What an antibody Fv needs to bind a DUF433 protein from Apibacter

A methionine on one of the target's helices marked this site, with a glutamate on one side, a leucine on the other and a stretch of strand nearby. The target was a DUF433 domain-containing protein from Apibacter, possibly just one domain of it. Every structure and binding effect here was computed, and none was measured at the bench.

Target: MNIKIKEEYISTIIGYNGSALPLGKRNNEELIILAEIAHNSNSEMLKNFFEEFPSIEEIKEFKAQDFIQKVKNVRSTKKKSQS

Starting Fv: VH: DVQLQESGPSLVKPSQTLSLTCSVTGDSVTKGFWSWIRKFPGNRLEYMGYVRKKDGSFYNPSLKSRISITRDTSKNQYYLDLNSVTTEDTATYYCANNNPKYWGQGTLVTVSA VL: DIVLTQSPATLSVTPGNSVSLSCRASQSVFGFLHWYQQKSHESPRLLIKFGTFRDSGIPSRFSGSGSGTDFTLSINSVETEDFGMYFCQQVLSDPQTFGGGTKLEIK

Folding the sequences together gives this model.
């Protein structure tokens, strides 16, 4: 899943998720939070920040893959420290 | 240097349709968001709605489907139509872009018999 | 609809002094809030976008703070040209909504 902010908004700073960073400096997890806010508010203006606004299903897929990757990383770290 | 200017009647009778034009210079109505906002006597502002690209519109539900916002890209204009007006629709009407940052000067429309 | 409550309704100040204007949202708007100035017989002028960011050309004596539900517009060393109405607007949720305004007047 490739989350891209429109060029005209990459320098836009909005405070959410506990920080105030330009949208172009936010990681994918933070941009997905913004997309969730946009879905929940049903705001075309917020959706307009994105080059391709992710669907609810695409957001669910991202969260599922992110959780799987985090579980793999925890298991890998524990294996290294015990060995 | 974006400029917006409202034009249309200053007096409309109850039950008629209020029709306003916003003429835009310095930017194209084919991109971004193009809004109508009104200010009632007593300084209450109401966001009426916007048009963006041909398939993207929003109308405030408070207007109960009486509102239509359209555009003519060849004239670089966009329009407000408000049907079945009453005296409660008396307000200063503004056209505005995006955030909005650029506003027209506003036009007072009085609805009176 | 998200209700924005501005206080005080009227604020009297002597030029040179500083003031703070409040906007409180009925639910979190995160950082999706704008501030406007409107003088008599003029259209609104965007001052602060997204809670804290001055629009281009806005004097540095204007600043915005807050997020979530509580927002503040501050004017350091008020000048005579600053008197007029101030409105906040939430741009998170459609329909976008405005506060009732604060009138800044000379004391």
């Amino acid at each position: 899943m490739n989350i891209k902010i429109k060029e005209e908004y990459i320098s836009t700073i909005i405070g959410y998720n506990g920080s105030a960073l330009p949208l172009g400096k936010r990681n994918n997890e933070e941009l997905i939070i913004l997309a969730e806010i946009a879905h929940n508010s049903n705001s075309e203006m917020l959706k307009n920040f994105f080059e391709e606004f992710p669907s609810i299903e695409e957001i669910k897929e991202f969260k599922a893959q992110d959780f799987i990757q985090k579980v793999k990383n925890v298991r890998s770290t524990k294996k290294k420290s015990q060995s | 240097d974006v400029q917006l200017q409202e034009s249309g009647p200053s007096l409309v009778k109850p039950s008629q349709t209020l029709s306003l034009t916003c003429s835009v210079t310095g930017d194209s109505v084919t991109k971004g968001f193009w809004s109508w906002i009104r200010k009632f006597p007593g300084n209450r502002l109401e966001y009426m709605g916007y048009v963006r690209k041909k398939d993207g519109s929003f109308y405030n539900p408070s207007l109960k489907s009486r509102i239509s916002i359209t555009r003519d890209t060849s004239k670089n204009q966009y329009y407000l139509d408000l049907n079945s007006v009453t005296t409660e629709d008396t307000a200063t009407y503004y056209c505005a872009n995006n955030n909005p940052k650029y506003w027209g000067q506003g036009t007072l429309v009085t609805v009176s018999a | 609809d998200i209700v924005l409550t501005q206080s005080p309704a009227t604020l009297s100040v002597t030029p040179g002094n500083s003031v703070s204007l409040s906007c409180r949202a009925s639910q979190s708007v995160f950082g999706f809030l704008h501030w406007y100035q409107q003088k008599s017989h003029e259209s609104p002028r965007l001052l602060i976008k997204f809670g804290t960011f001055r629009d281009s050309g806005i004097p540095s004596r204007f600043s915005g703070s807050g997020s979530g539900t509580d927002f503040t517009l501050s004017i350091n060393s008020v000048e005579t040209e600053d008197f007029g109405m101030y409105f906040c607007q939430q741009v998170l949720s459609d329909p976008q909504t405005f506060g009732g305004g604060t009138k800044l007047e000379i004391k």

HC and LC mark the binder's heavy and light chains, and all other residues are the target's. Numbering runs sequentially along each chain. The parent sequence means the best design at that step.

Step 1. In silico, the HC F33L variant's affinity declined relative to the parent sequence. HC Phe33, in CDR-H1, had rested against helical Glu44, Met45 and Asn48. The variant could not be placed reliably, but leucine probably offered too little surface to replace the flat ring.

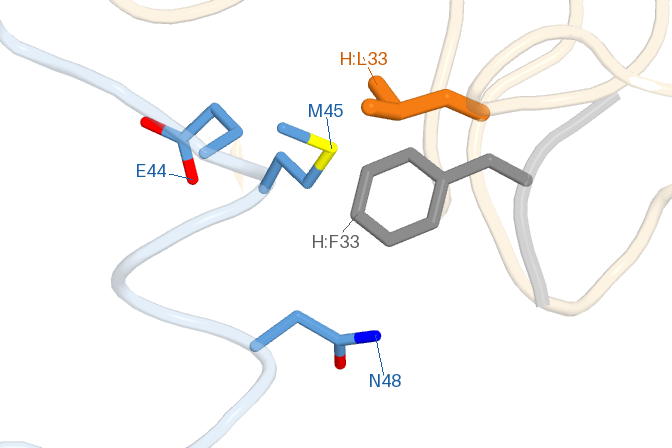
HC F33L near target Glu44, Met45 and Asn48, with the old side chain gray, the new one orange and target residues blue. Each close-up shows one of several predicted models, with close polar atoms joined by dashes; the description keeps to bonds found in a majority of the models.

Step 2. LC F53Y with LC D94N was computed to be negative for binding. LC Phe53, in CDR-L2, had leaned on strand residue Ile13, while LC Asp94, in CDR-L3, grazed Ser41 through Glu44. No trustworthy pose emerged, so neither the added hydroxyl nor the lost charge could be singled out.

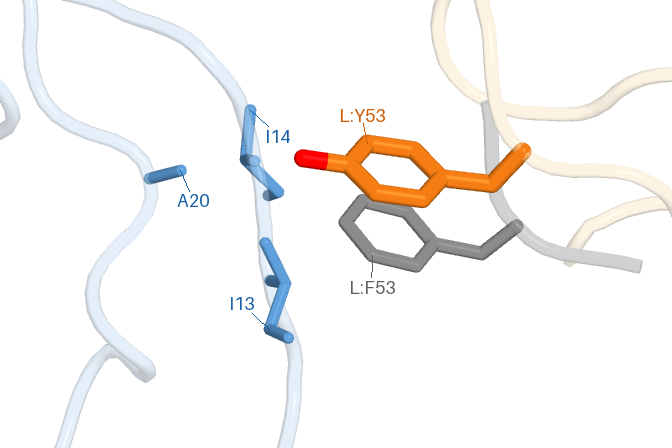
LC F53Y beside target Ile13, Ile14 and Ala20.

Step 3. After HC Y50F and LC D94Q, the model predicted a large loss in affinity. HC Tyr50, in CDR-H2, had lain against Glu44, which LC Asp94 also brushed. Losing the hydroxyl beside an acidic residue may have mattered, but the paired changes and an uncertain pose left that open.

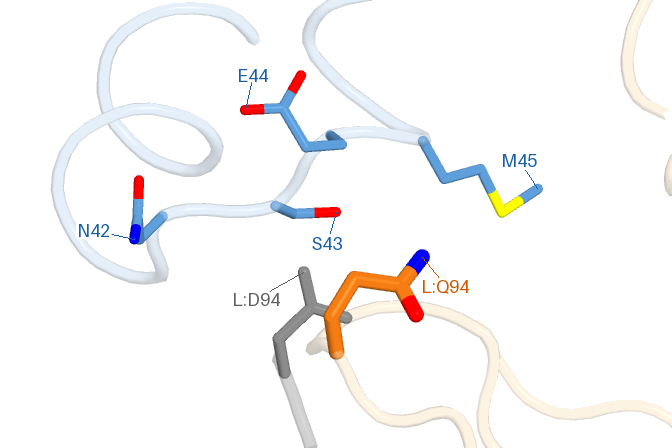
LC D94Q with target Asn42, Ser43, Glu44 and Met45.

Step 4. Computationally, the binder carrying LC G31R and LC F53M bound less well than the parent sequence. LC Gly31, in CDR-L1, had formed a backbone-to-backbone hydrogen bond with Gly15. Arginine might have disturbed that close approach, or flexible methionine might have covered Ile13 poorly. The new geometry was unresolved.

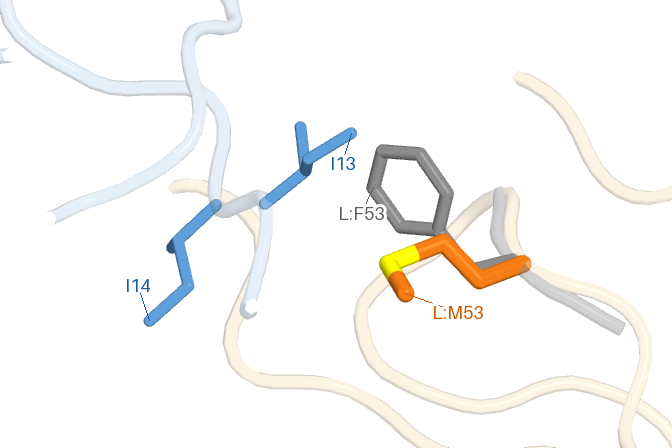
LC F53M near target Ile13 and Ile14, with the variant overlaid on the earlier pose.

Step 5. With LC L92V and LC Q96V, predicted affinity fell sharply. In CDR-L3, LC Leu92 had touched Ser41 and hydrogen-bonded through its backbone to Ser41 and Ser43, while LC Gln96 just reached Met45. No dependable complex was obtained. Valine, shorter and branched near the backbone, possibly upset that arrangement.

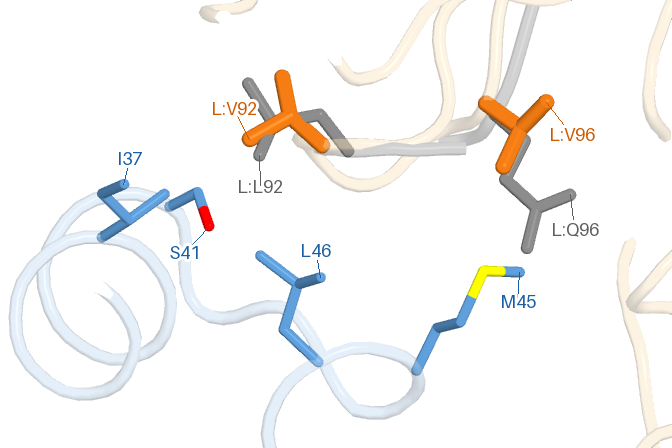
LC L92V and Q96V among target Ile37, Ser41, Met45 and Leu46.

Step 6. For LC F50I, the computed effect on binding was strongly negative. LC Phe50, in CDR-L2, had covered Thr12 and Ile14. The variant's placement was uncertain, but this single change suggested that hydrophobicity was not enough and the strand needed a broad ring.

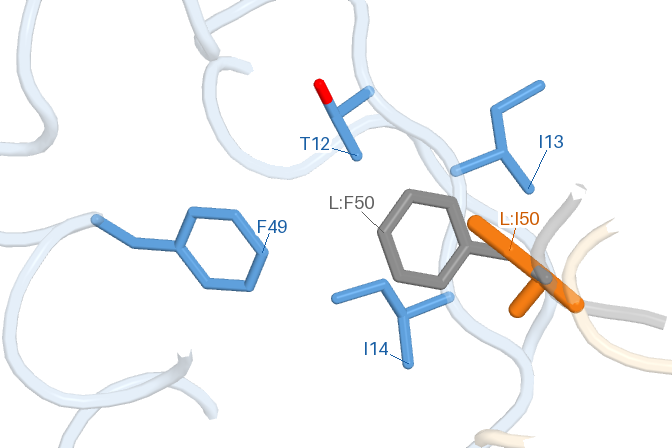
LC F50I with target Thr12, Ile13, Ile14 and Phe49.

Step 7. After LC F53W and LC D94L, the binder was expected to lose much of its affinity. A bulkier ring replaced the one on Ile13, and a greasy side chain replaced the aspartate beside polar Ser41 through Glu44. Either could have fitted badly, and there was no credible pose to decide between them.

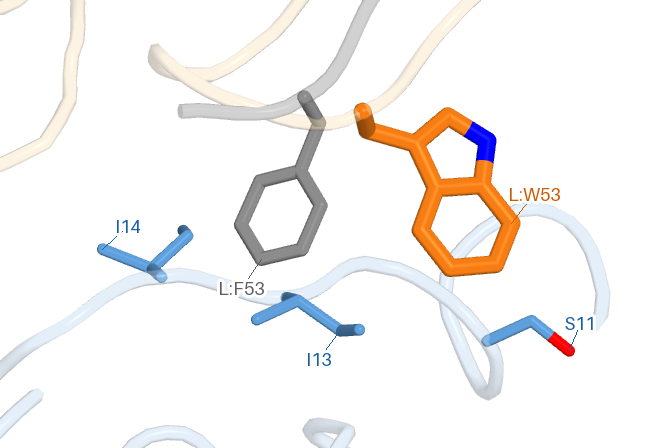
LC F53W near target Ser11, Ile13 and Ile14.

Step 8. In the model, the binder carrying LC F30V and LC Q96W bound comparably to the parent sequence, which was retained. LC Val30, in CDR-L1, still met helical Ile37 as phenylalanine had, and LC Trp96 turned a glancing contact with Met45 into real packing. However, the LC Gly31 bond to Gly15 and the LC Phe50 contact with Thr12 disappeared. Gains and losses may have cancelled.

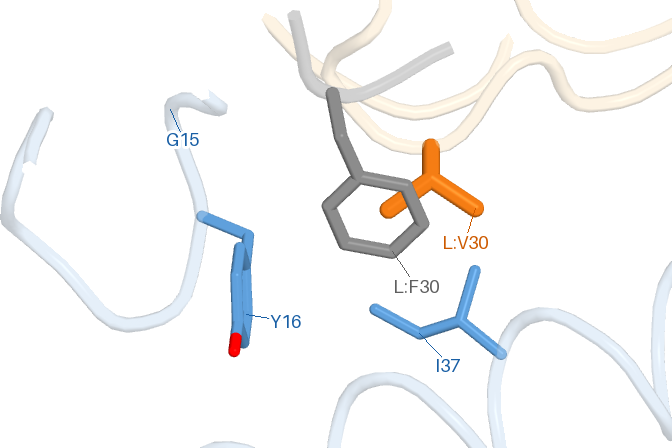
LC F30V with target Gly15, Tyr16 and Ile37.

Step 9. In silico, HC K53D with HC G56R improved affinity, and this became the parent sequence. Neither CDR-H2 position touched the target consistently, before or after. Elsewhere, HC Tyr50, HC Asn98 and LC Gln96 settled against Met45, and HC Arg52 no longer sat near the like-charged Lys6. The benefit was presumably indirect, perhaps through a shift of the loop.

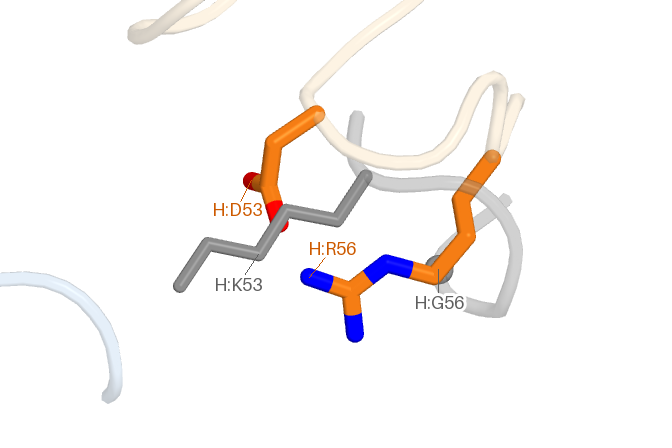
HC K53D and G56R, with no target residue close enough to draw.

Step 10. HC F33R with LC Q96F was calculated to hurt binding badly. Both original residues had been in contact with Met45, and the variant found no convincing pose. Since an aromatic at LC 96 had been tolerated in step 8, the likelier cause was trading HC Phe33 for a charge beside methionine.

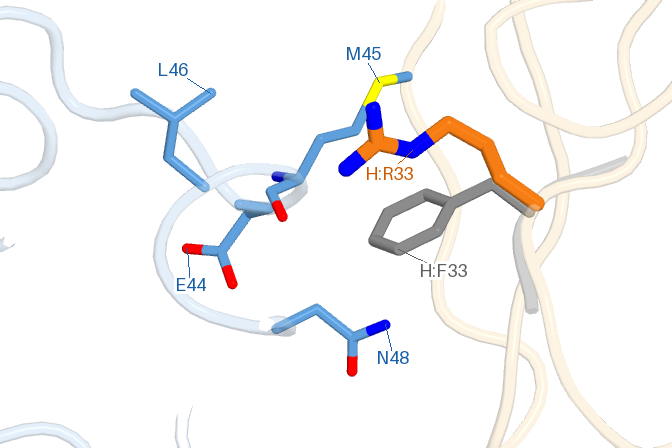
HC F33R near target Glu44, Met45, Leu46 and Asn48, with the variant overlaid on the earlier pose.

Step 11. LC G31E and LC L92K brought a steep predicted drop in affinity. The glycine had bonded to Gly15, and the leucine had rested on Ser41 with a backbone bond to Ser43. Both became charged, and lysine may have suited the surface near Leu46 poorly, but the complex was too uncertain to tell.

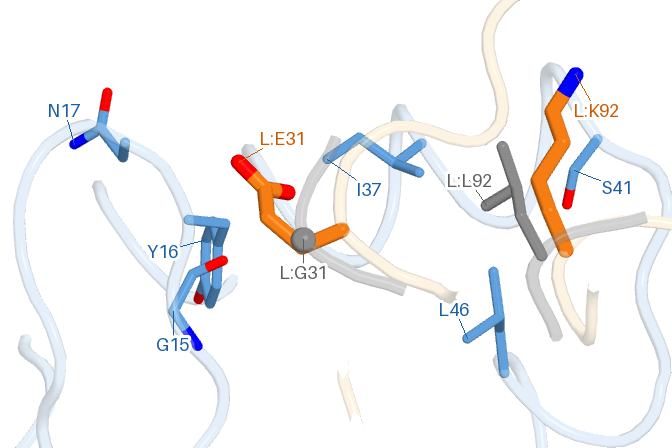
LC L92K and G31E with target Gly15, Tyr16, Asn17, Ile37, Ser41 and Leu46.

Step 12. Computationally, the binder carrying LC F30Y and LC G31E bound better and became the parent sequence. LC Tyr30 kept Ile37 and added a hydrogen bond to Asn40, which phenylalanine could not offer. LC Glu31 exchanged the Gly15 bond for packing on Tyr16 and a hydrogen bond to the Asn17 backbone. LC Phe32 gained Tyr16 and Ile37, and LC Phe50 gained Gly15, although the Met45 contacts added in step 9 faded. In hindsight, L92K looked the likelier problem in step 11, unless the glutamate depended on the tyrosine.

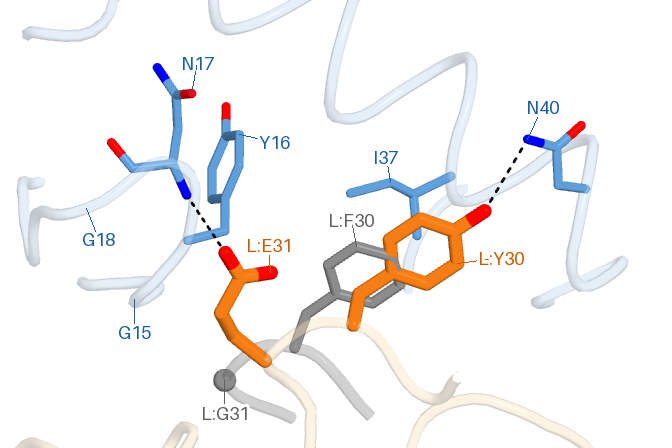
LC G31E and F30Y with target Gly15, Tyr16, Asn17, Gly18, Ile37 and Asn40.

Step 13. The modelled affinity of the HC F33Y, HC Y50K variant declined heavily. HC Tyr33 only skimmed Tyr9 and Asn48, giving up phenylalanine's hold on the helix, and HC 50 went from brushing Glu44 to brushing Met45. HC Arg52 lost its Glu44 salt bridge and Asn48 hydrogen bond, pairing with Glu8 instead, and LC Tyr30 lost Asn40. The heavy chain seemed to have slid away from its patch.

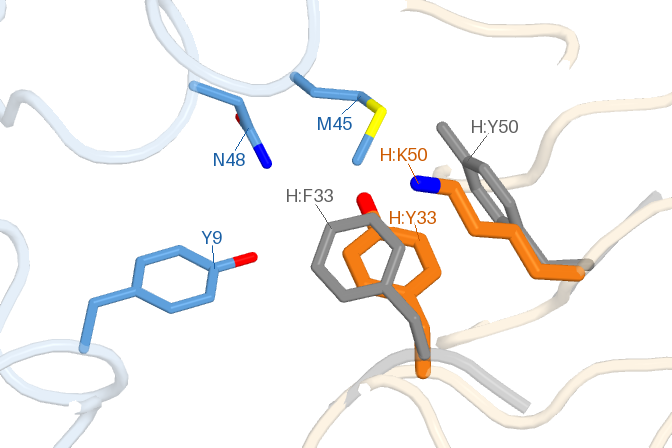
HC F33Y and Y50K with target Tyr9, Met45 and Asn48, the old binder overlaid on the new pose.

Step 14. HC N98Q with LC F53T came out strongly negative for computed binding. HC 98, in CDR-H3, hardly touched Met45 in either form. LC Phe53 had by now spread over Gly15, Ser19 and Ala20, whereas threonine scarcely reached Ile13. CDR-L1 picked up Gly15 and Leu34 but lost its bonds to Asn40 and Asn17, along with the LC Phe32 contact on Tyr16. The missing ring was the more plausible cause.

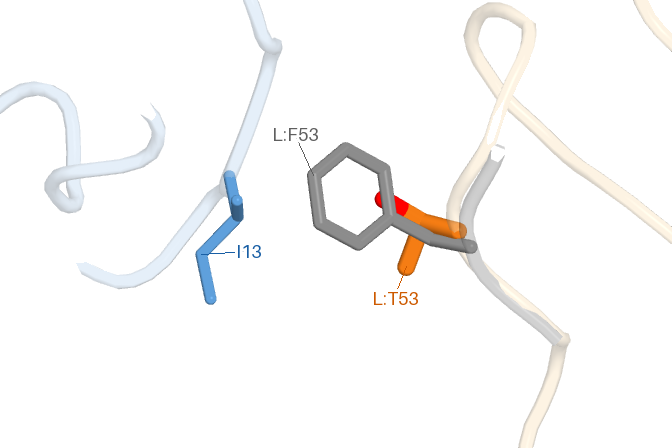
LC F53T near target Ile13, the old binder overlaid on the new pose.

Step 15. After LC V91W, the binder showed a predicted gain in affinity, and the change was kept. The CDR-L3 valine had barely reached Met45, while tryptophan lay against both Met45 and Leu46, probably filling spare room over that hydrophobic pair. LC Phe50 also gained Ile13, and LC Phe53 left Gly15.

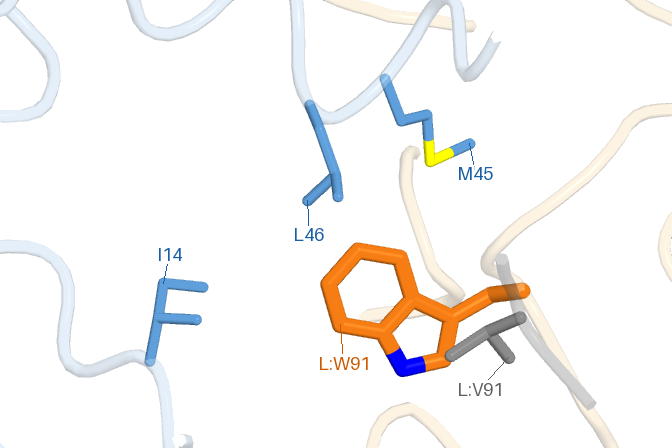
LC V91W with target Ile14, Met45 and Leu46.

That design was the best overall, combining HC K53D and G56R with LC F30Y, G31E and V91W. It had a confidently modelled interface and was predicted to bind far better than the starting Fv.

Final Fv: VH: DVQLQESGPSLVKPSQTLSLTCSVTGDSVTKGFWSWIRKFPGNRLEYMGYVRDKDRSFYNPSLKSRISITRDTSKNQYYLDLNSVTTEDTATYYCANNNPKYWGQGTLVTVSA VL: DIVLTQSPATLSVTPGNSVSLSCRASQSVYEFLHWYQQKSHESPRLLIKFGTFRDSGIPSRFSGSGSGTDFTLSINSVETEDFGMYFCQQWLSDPQTFGGGTKLEIK

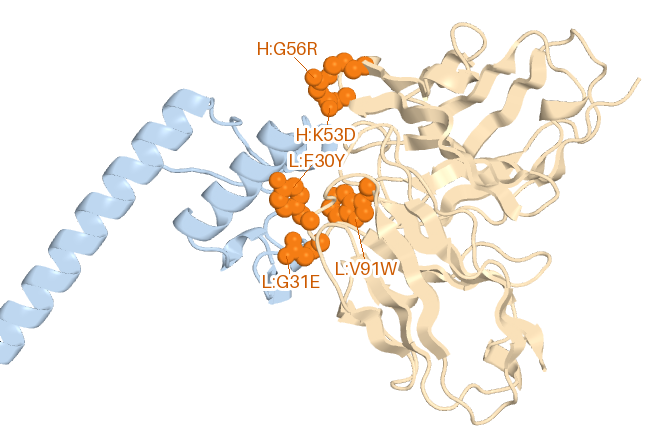
The final complex, target pale blue and binder pale orange, with changed side chains as orange spheres.

For this target, the predictions favored aromatic cover on both helix and strand. That meant HC Phe33 on Glu44, Met45 and Asn48, LC Trp91 on Met45 and Leu46, LC Phe50 on Ile13 through Gly15, and LC Phe53 on Ser19 and Ala20. LC Phe32 spanned Ile14, Tyr16, Ile37 and Leu46. LC Tyr30 and Glu31 were favored as a pair against Ile37 and Tyr16, though their step 12 hydrogen bonds were not evident in the final model.

The favored polar contacts were HC Arg52 with Glu44 and Asn48, HC Lys31 with Glu8, the LC Leu92 backbone with Ser43, and LC Ser93 with the Ser41 backbone. The clearest thing to avoid was an aliphatic replacement for HC Phe33 or LC Phe50. Variants altering HC Tyr50 or LC Phe53, Leu92 or Asp94 were also all predicted to bind worse, though each carried a second change.